Researcher: This site on KdsC, the 3-deoxy-D-manno-octulosonate 8-phosphate phosphatase from Bacteroidota, mixes strand edges that need hydrogen-bond partners with aromatic rings and charged side chains. How does a 63-residue minibinder meet them all?

Target: MSLDYSPVKLVLSDVDGVLTDGGLYFTESGDQFKKFHVHDGMGFLLLKKAGIKTGIITSENLELVRLRAQRIQPDHLYMGVGFEEKLHTALAIARQEGISLDEVAYIGDDVNCIALLEKVGFPTCPADAVDAVKNIPGIFQTTRKGGEGAFRELADKILSF

Starting binder: MKDFDYELSMIRDGKEKHVEIVKEDKDEDGNTLLHVKLYDSFDPEEANDSDAEETVVKKVDSQ

A model of the two together, with the target as the first chain:
Amino acid sequence: MSLDYSPVKLVLSDVDGVLTDGGLYFTESGDQFKKFHVHDGMGFLLLKKAGIKTGIITSENLELVRLRAQRIQPDHLYMGVGFEEKLHTALAIARQEGISLDEVAYIGDDVNCIALLEKVGFPTCPADAVDAVKNIPGIFQTTRKGGEGAFRELADKILSF
Amino acid sequence: MKDFDYELSMIRDGKEKHVEIVKEDKDEDGNTLLHVKLYDSFDPEEANDSDAEETVVKKVDSQ
Repeated sequence: MSLDYSPVKLVLSDVDGVLTDGGLYFTESGDQFKKFHVHDGMGFLLLKKAGIKTGIITSENLELVRLRAQRIQPDHLYMGVGFEEKLHTALAIARQEGISLDEVAYIGDDVNCIALLEKVGFPTCPADAVDAVKNIPGIFQTTRKGGEGAFRELADKILSF
Repeated sequence: MKDFDYELSMIRDGKEKHVEIVKEDKDEDGNTLLHVKLYDSFDPEEANDSDAEETVVKKVDSQ
């Protein structure tokens, strides 16, 4: 029996370990890259077309992430969010949207996501999330890993009728 | 993006570089290697295959 995702009004996502594989990509000269998945970008677009708001909450404060977000165009972007401040940030977004966390889906992969994952109506993690996250009761574990379409899998699940 | 589902993002000197993935490979230890071309500009008049910097990007695991 499938969970009913029709109440979802807002989808929140981390960046590293969710939209990326959490890996560091370097050249021999020390240039750094991040690797994103194109299906995740389409996931944001599909949610927007369905009237579902999206947001990105990340502890990173890098221009690279901001430029990627410009192409994704989430409705909300919060960067540089402290270790224990993801829940507070999500509450602020929900208040701005006039919804409760019961109407929020959130995908996160690591221990700094747990406070928020425990409060949202639709907690989600990628296949390679840490065990502490995977063990949250009722969490949906995607079959795809972070950076390999995990966000898109959540988006598809929300939009399936 | 040719046959790859990935999109690399990179900034140098405060500017985004256009990144083209040419080939994905693995080294002897199984680490992912991406062969890329870097262009200084998205302007077609300035973007030329003969002028593109070619390099290899290695994935290192991180939290």

Modeller: The structures and effects here are a model's predictions, plausible but not measured. The binder's first and fourth strands pair with target strands, while side chains cover the rings and form salt bridges.

Researcher: Binder Leu34, in the third strand, rests against target Tyr25. What does Leu34Ala do?

Modeller: Predicted affinity falls, and the mutant has no reliable placement on the target. Alanine probably leaves a gap in the nonpolar packing.

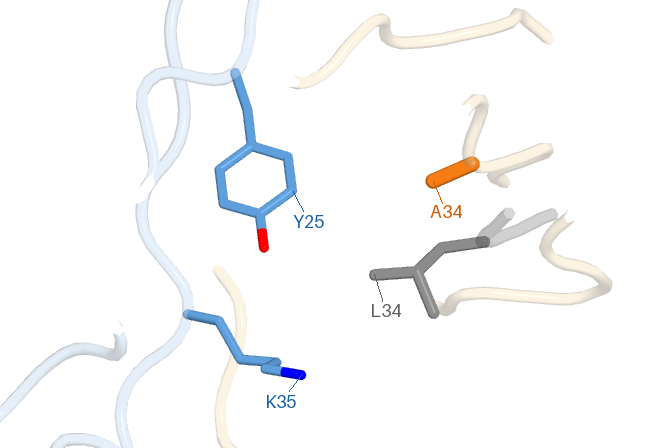
Leu34Ala near target Tyr25 and Lys35, with the old side chain gray, the new one orange and target residues blue. Throughout, dashed lines are the polar contacts of just the one model drawn; the text goes by what most predictions agree on, which may be fewer bonds.

Researcher: And Glu7Trp? This first-strand glutamate makes a backbone hydrogen bond with target Phe36 and a salt bridge with Arg68.

Modeller: The predicted effect is negative, with no clear binding mode. The charge is gone, but the likelier problem is fitting a bulky indole beside the paired strands.

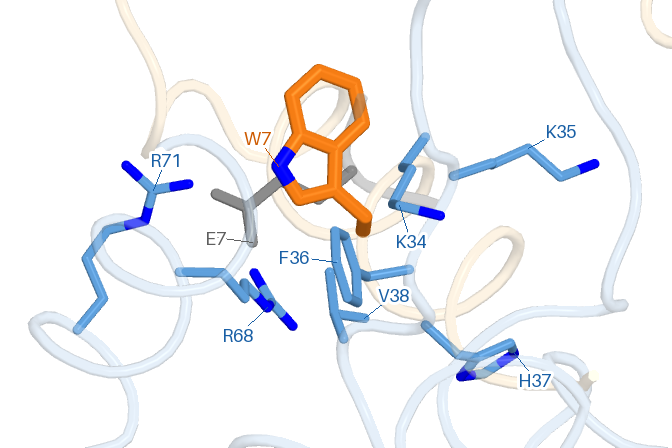
Glu7Trp laid onto the earlier pose, near target Phe36, Val38 and Arg68.

Researcher: What about Leu8Lys, Leu34Phe and Lys59Thr together? Leu8 touches target Phe33 and Lys35, Leu34 and Lys59 touch target Tyr25, and Lys59 pairs with target Asp21.

Modeller: Predicted affinity drops, and the complex becomes uncertain. Charge beside a ring, crowding or the missing salt bridge could each be responsible.

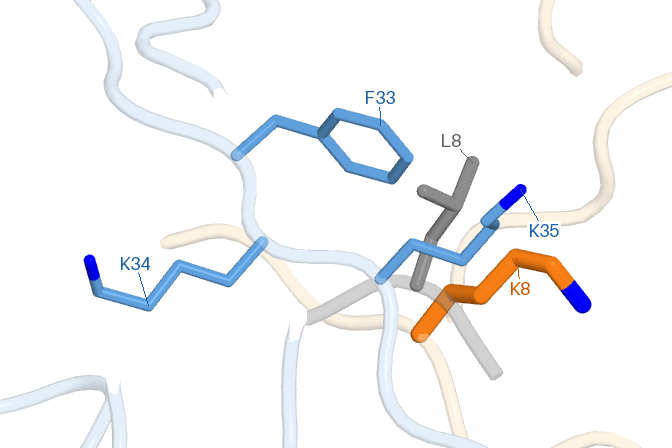
Leu8Lys beside target Phe33, Lys34 and Lys35.

Researcher: First-strand Met10 lies against target Asp31 and Phe33. How does Met10Arg fare?

Modeller: Predicted affinity is about the same, so the starting design stays. Arginine keeps both contacts, probably through its long stem, and adds a salt bridge to Asp31. Hydrogen bonds appear to target Ser29 and Gln32, while the one to Phe26 disappears.

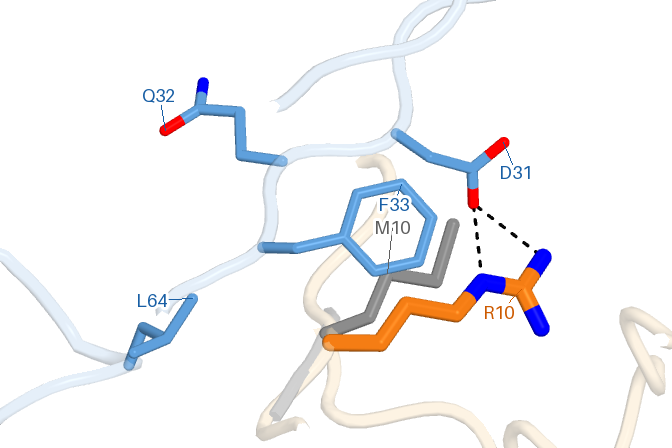
Met10Arg beside target Asp31, Gln32 and Phe33.

Researcher: And Leu38Lys, where the third-strand leucine meets target Phe33?

Modeller: Its predicted effect is negative. No dependable complex emerges, perhaps because a charged amine suits this nonpolar patch poorly.

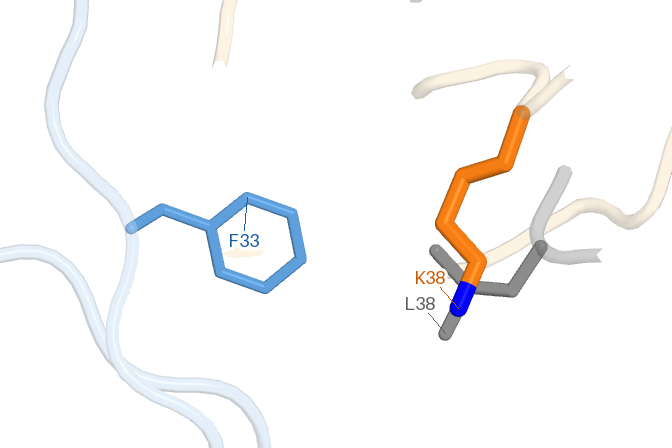
Leu38Lys beside target Phe33.

Researcher: The binder's terminal Gln63 only grazes target Gly22. What does Gln63His change?

Modeller: The predicted effect is neutral, and the mutation is not kept. Histidine finds no lasting partner, suggesting this position contributes little.

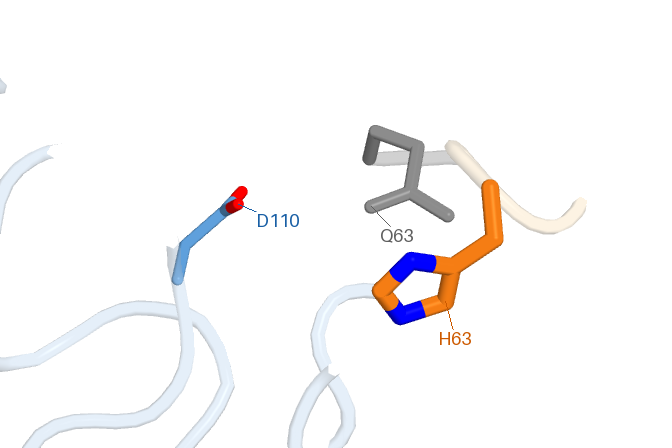
Gln63His near target Asp110.

Researcher: Binder loop residue Val60 bonds to the backbone of target Leu24 and touches Phe26. What about Val60Ile?

Modeller: Predicted affinity holds level, so valine stays. The Phe26 contact goes, but the backbone bond survives and may matter more.

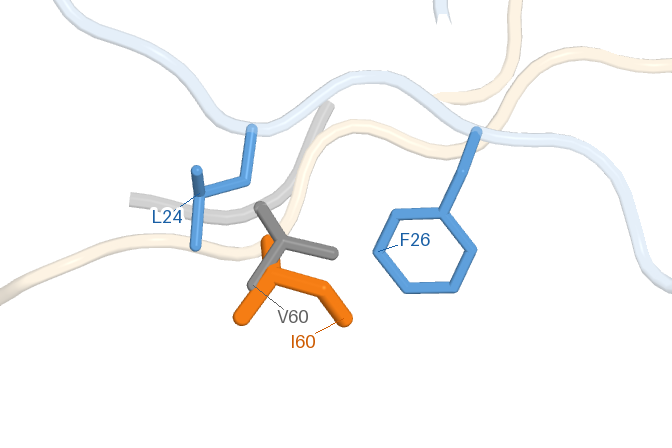
Val60Ile beside target Leu24 and Phe26.

Researcher: Fourth-strand Lys58 pairs its backbone with target Phe26. What happens with Lys58Met?

Modeller: Predicted affinity falls, and the binder's placement is unresolved. Methionine could make the same backbone bond, so the contacts don't explain this.

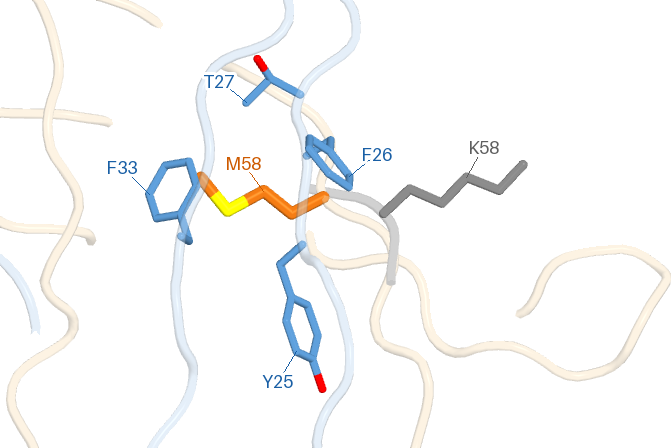
Lys58Met laid onto the earlier pose, near target Tyr25, Phe26 and Thr27.

Researcher: Its neighbour Val57 sits among target Tyr25, Phe26 and Phe33. How does Val57Leu do?

Modeller: There is no real change in predicted affinity, and it is not adopted. Leucine trades Tyr25 for target Thr27. Elsewhere, binder Tyr6 gains target Glu148 while binder Leu38 leaves Phe33, so gains and losses may cancel.

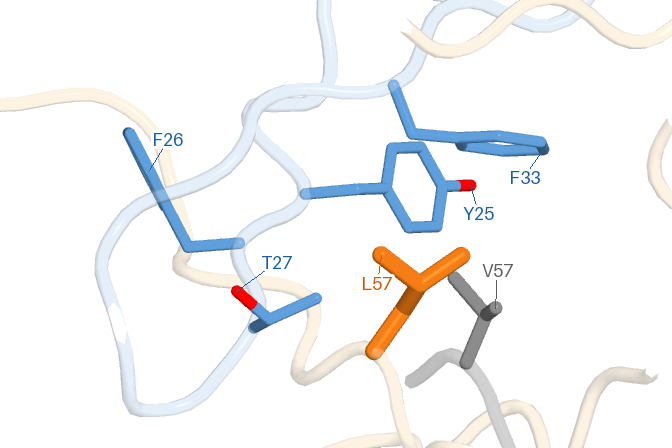
Val57Leu among target Tyr25, Phe26, Thr27 and Phe33.

Researcher: Consider Tyr6Ala, Glu7Lys and Glu16Tyr together. Tyr6 touches target Lys35, and the glutamates pair with target Arg68 and Arg71, respectively.

Modeller: The combined predicted effect is negative, with no trustworthy arrangement. Lysine facing arginines may be repelled, though no single mutation can be blamed.

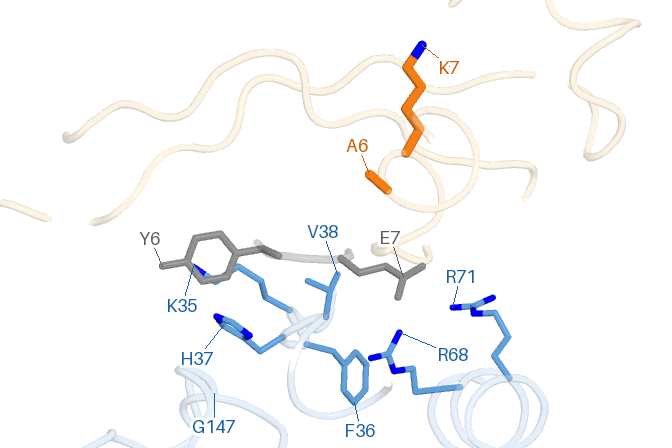
Glu7Lys and Tyr6Ala laid onto the earlier pose, near target Lys35, Arg68 and Arg71.

Researcher: Ser62, in the binder's tail, touches target Leu24. What does Ser62Ile do?

Modeller: Predicted affinity rises sharply, making this the best design so far. Isoleucine has no steady target contact here, so its own packing doesn't explain the gain. Binder Tyr6 and Ile11 gain hydrogen bonds to target Glu148 and Gln32, while some packing on target Tyr25 and Phe33 is lost. The binder may settle differently.

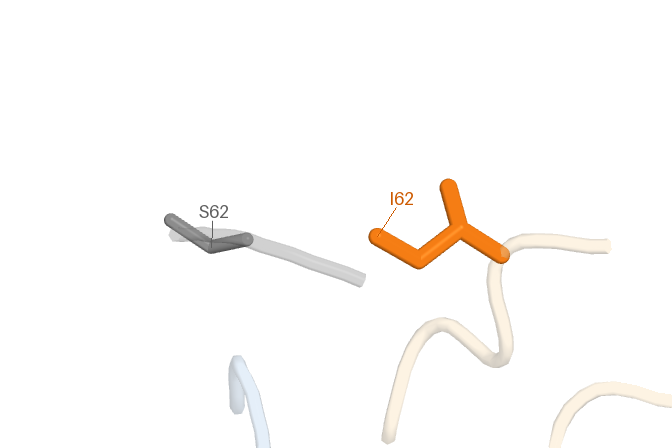
Ser62Ile, with the old binder laid onto the new pose and no target residue close enough to draw.

Researcher: On that background, what about Ile11Met? Besides bonding to the backbone of target Gln32, this first-strand isoleucine touches that residue and the target helix at Glu63, Leu64 and Leu67.

Modeller: The predicted effect is positive, and the mutation is carried forward. Methionine keeps all but Leu67, while binder Glu16 reaches target Leu64 and binder Val19 regains target Phe33. A flexible, unbranched chain may sit more easily against the helix.

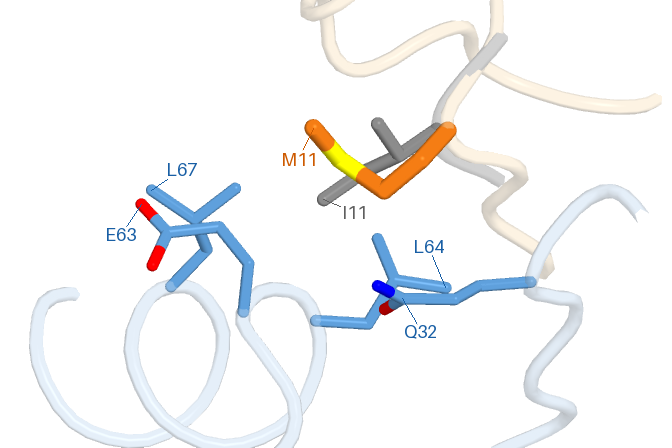
Ile11Met beside target Gln32, Glu63, Leu64 and Leu67.

Researcher: And Val57Leu in this design, where the valine touches target Tyr25 and Phe33?

Modeller: Predicted affinity falls steeply, so valine remains. Leucine adds target Phe26 and Thr27, but binder Ser9 and Glu16 lose target Leu64. Since the same mutation is neutral in the starting design, its extra bulk may be tolerated only in that earlier fit.

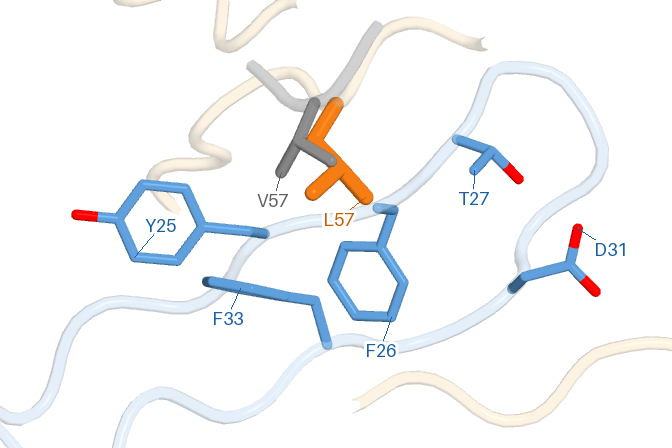
Val57Leu near target Tyr25, Phe26, Thr27, Asp31 and Phe33.

Researcher: Binder Met10 now touches only target Asp31. What follows from Met10Ser?

Modeller: The predicted effect is strongly negative, and the mutant is dropped. Serine touches target Phe33 instead, and binder Tyr6 loses target Glu148. Given that arginine is tolerated, this position probably needs a large side chain.

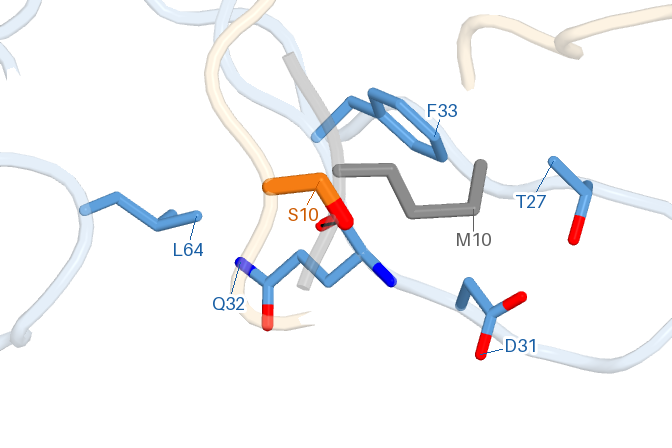
Met10Ser near target Asp31, Gln32 and Phe33.

Researcher: What about Lys2Asn, Ser9Thr and Met10Phe together? Loop residue Lys2 has no stable partner, Ser9 bonds to the backbone of target Lys34 and touches Leu64, and Met10 meets target Asp31.

Modeller: Predicted affinity rises, and this becomes the best design so far. Thr9 keeps the backbone bond and lies against target Phe36, Phe10 spans target Asp31 and Phe33, and Asn2 stays free. Binder Tyr6 loses target Glu148, so that contact seems dispensable. Threonine's preference for strands and phenylalanine's aromatic packing may both help, but the credit can't be divided.

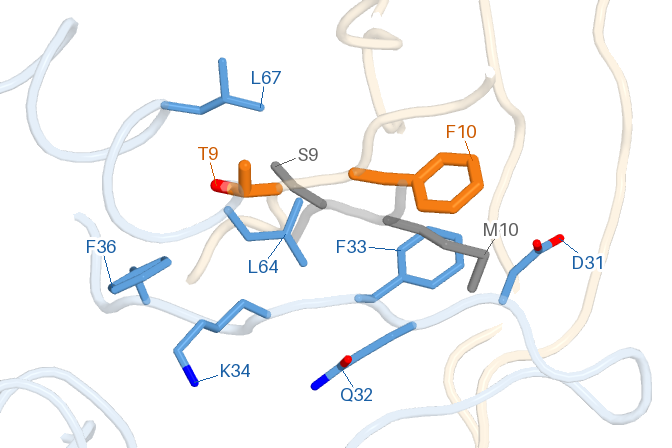
Ser9Thr and Met10Phe near target Asp31, Phe33, Lys34 and Phe36.

Researcher: Binder Glu7 now touches target Val38, besides its Arg68 salt bridge and Phe36 backbone bond. How does Glu7Ser fare?

Modeller: Predicted affinity is essentially unchanged, and glutamate stays. Serine retains only the backbone bond, suggesting that the salt bridge is optional here and that tryptophan's problem is size.

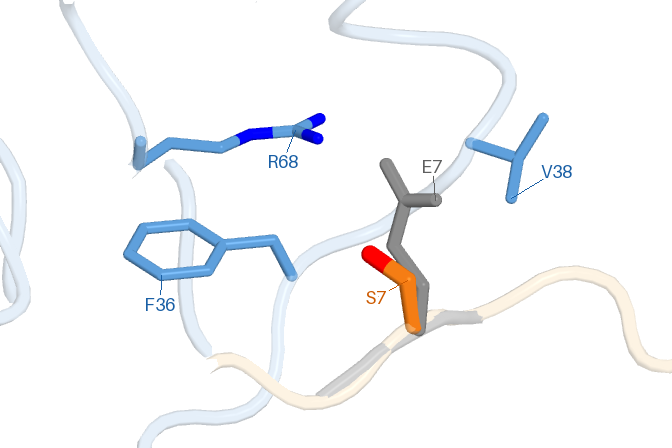
Glu7Ser beside target Phe36, Val38 and Arg68.

Researcher: Which design is best overall?

Modeller: The one carrying Lys2Asn, Ser9Thr, Met10Phe, Ile11Met and Ser62Ile: MNDFDYELTFMRDGKEKHVEIVKEDKDEDGNTLLHVKLYDSFDPEEANDSDAEETVVKKVDIQ

Its predicted affinity is far above the start's, and its interface is confidently modelled. In this complex, binder Ile62 does touch target Leu24, and binder Met11 rests on target Glu63 and Leu67.

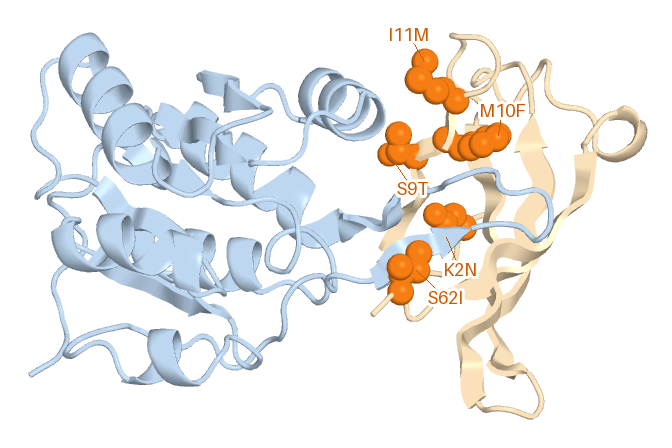
The whole final complex, with the target pale blue, the binder pale orange and side chains that differ from the start as orange spheres.

Researcher: So what does this target want from a binder?

Modeller: The predictions favor backbone pairing along both edges: binder positions 5, 7 and 9 with target Val38, Phe36 and Lys34, and positions 58 and 60 with target Phe26 and Leu24. Around target Tyr25 and Phe33, they favor nonpolar cover from binder Leu8, Leu34, Leu38 and a compact Val57. They also prefer a large side chain at binder position 10, methionine at 11, isoleucine at 62 and, for unclear reasons, lysine over methionine at 58.

Binder Arg12, Glu16 and Lys59 complement target Asp31, Arg71 and Asp21, though no mutant isolates those salt bridges. On the binder, the predictions argue against tryptophan at 7, lysine at 38, shrinking 10 or 34, and enlarging 57.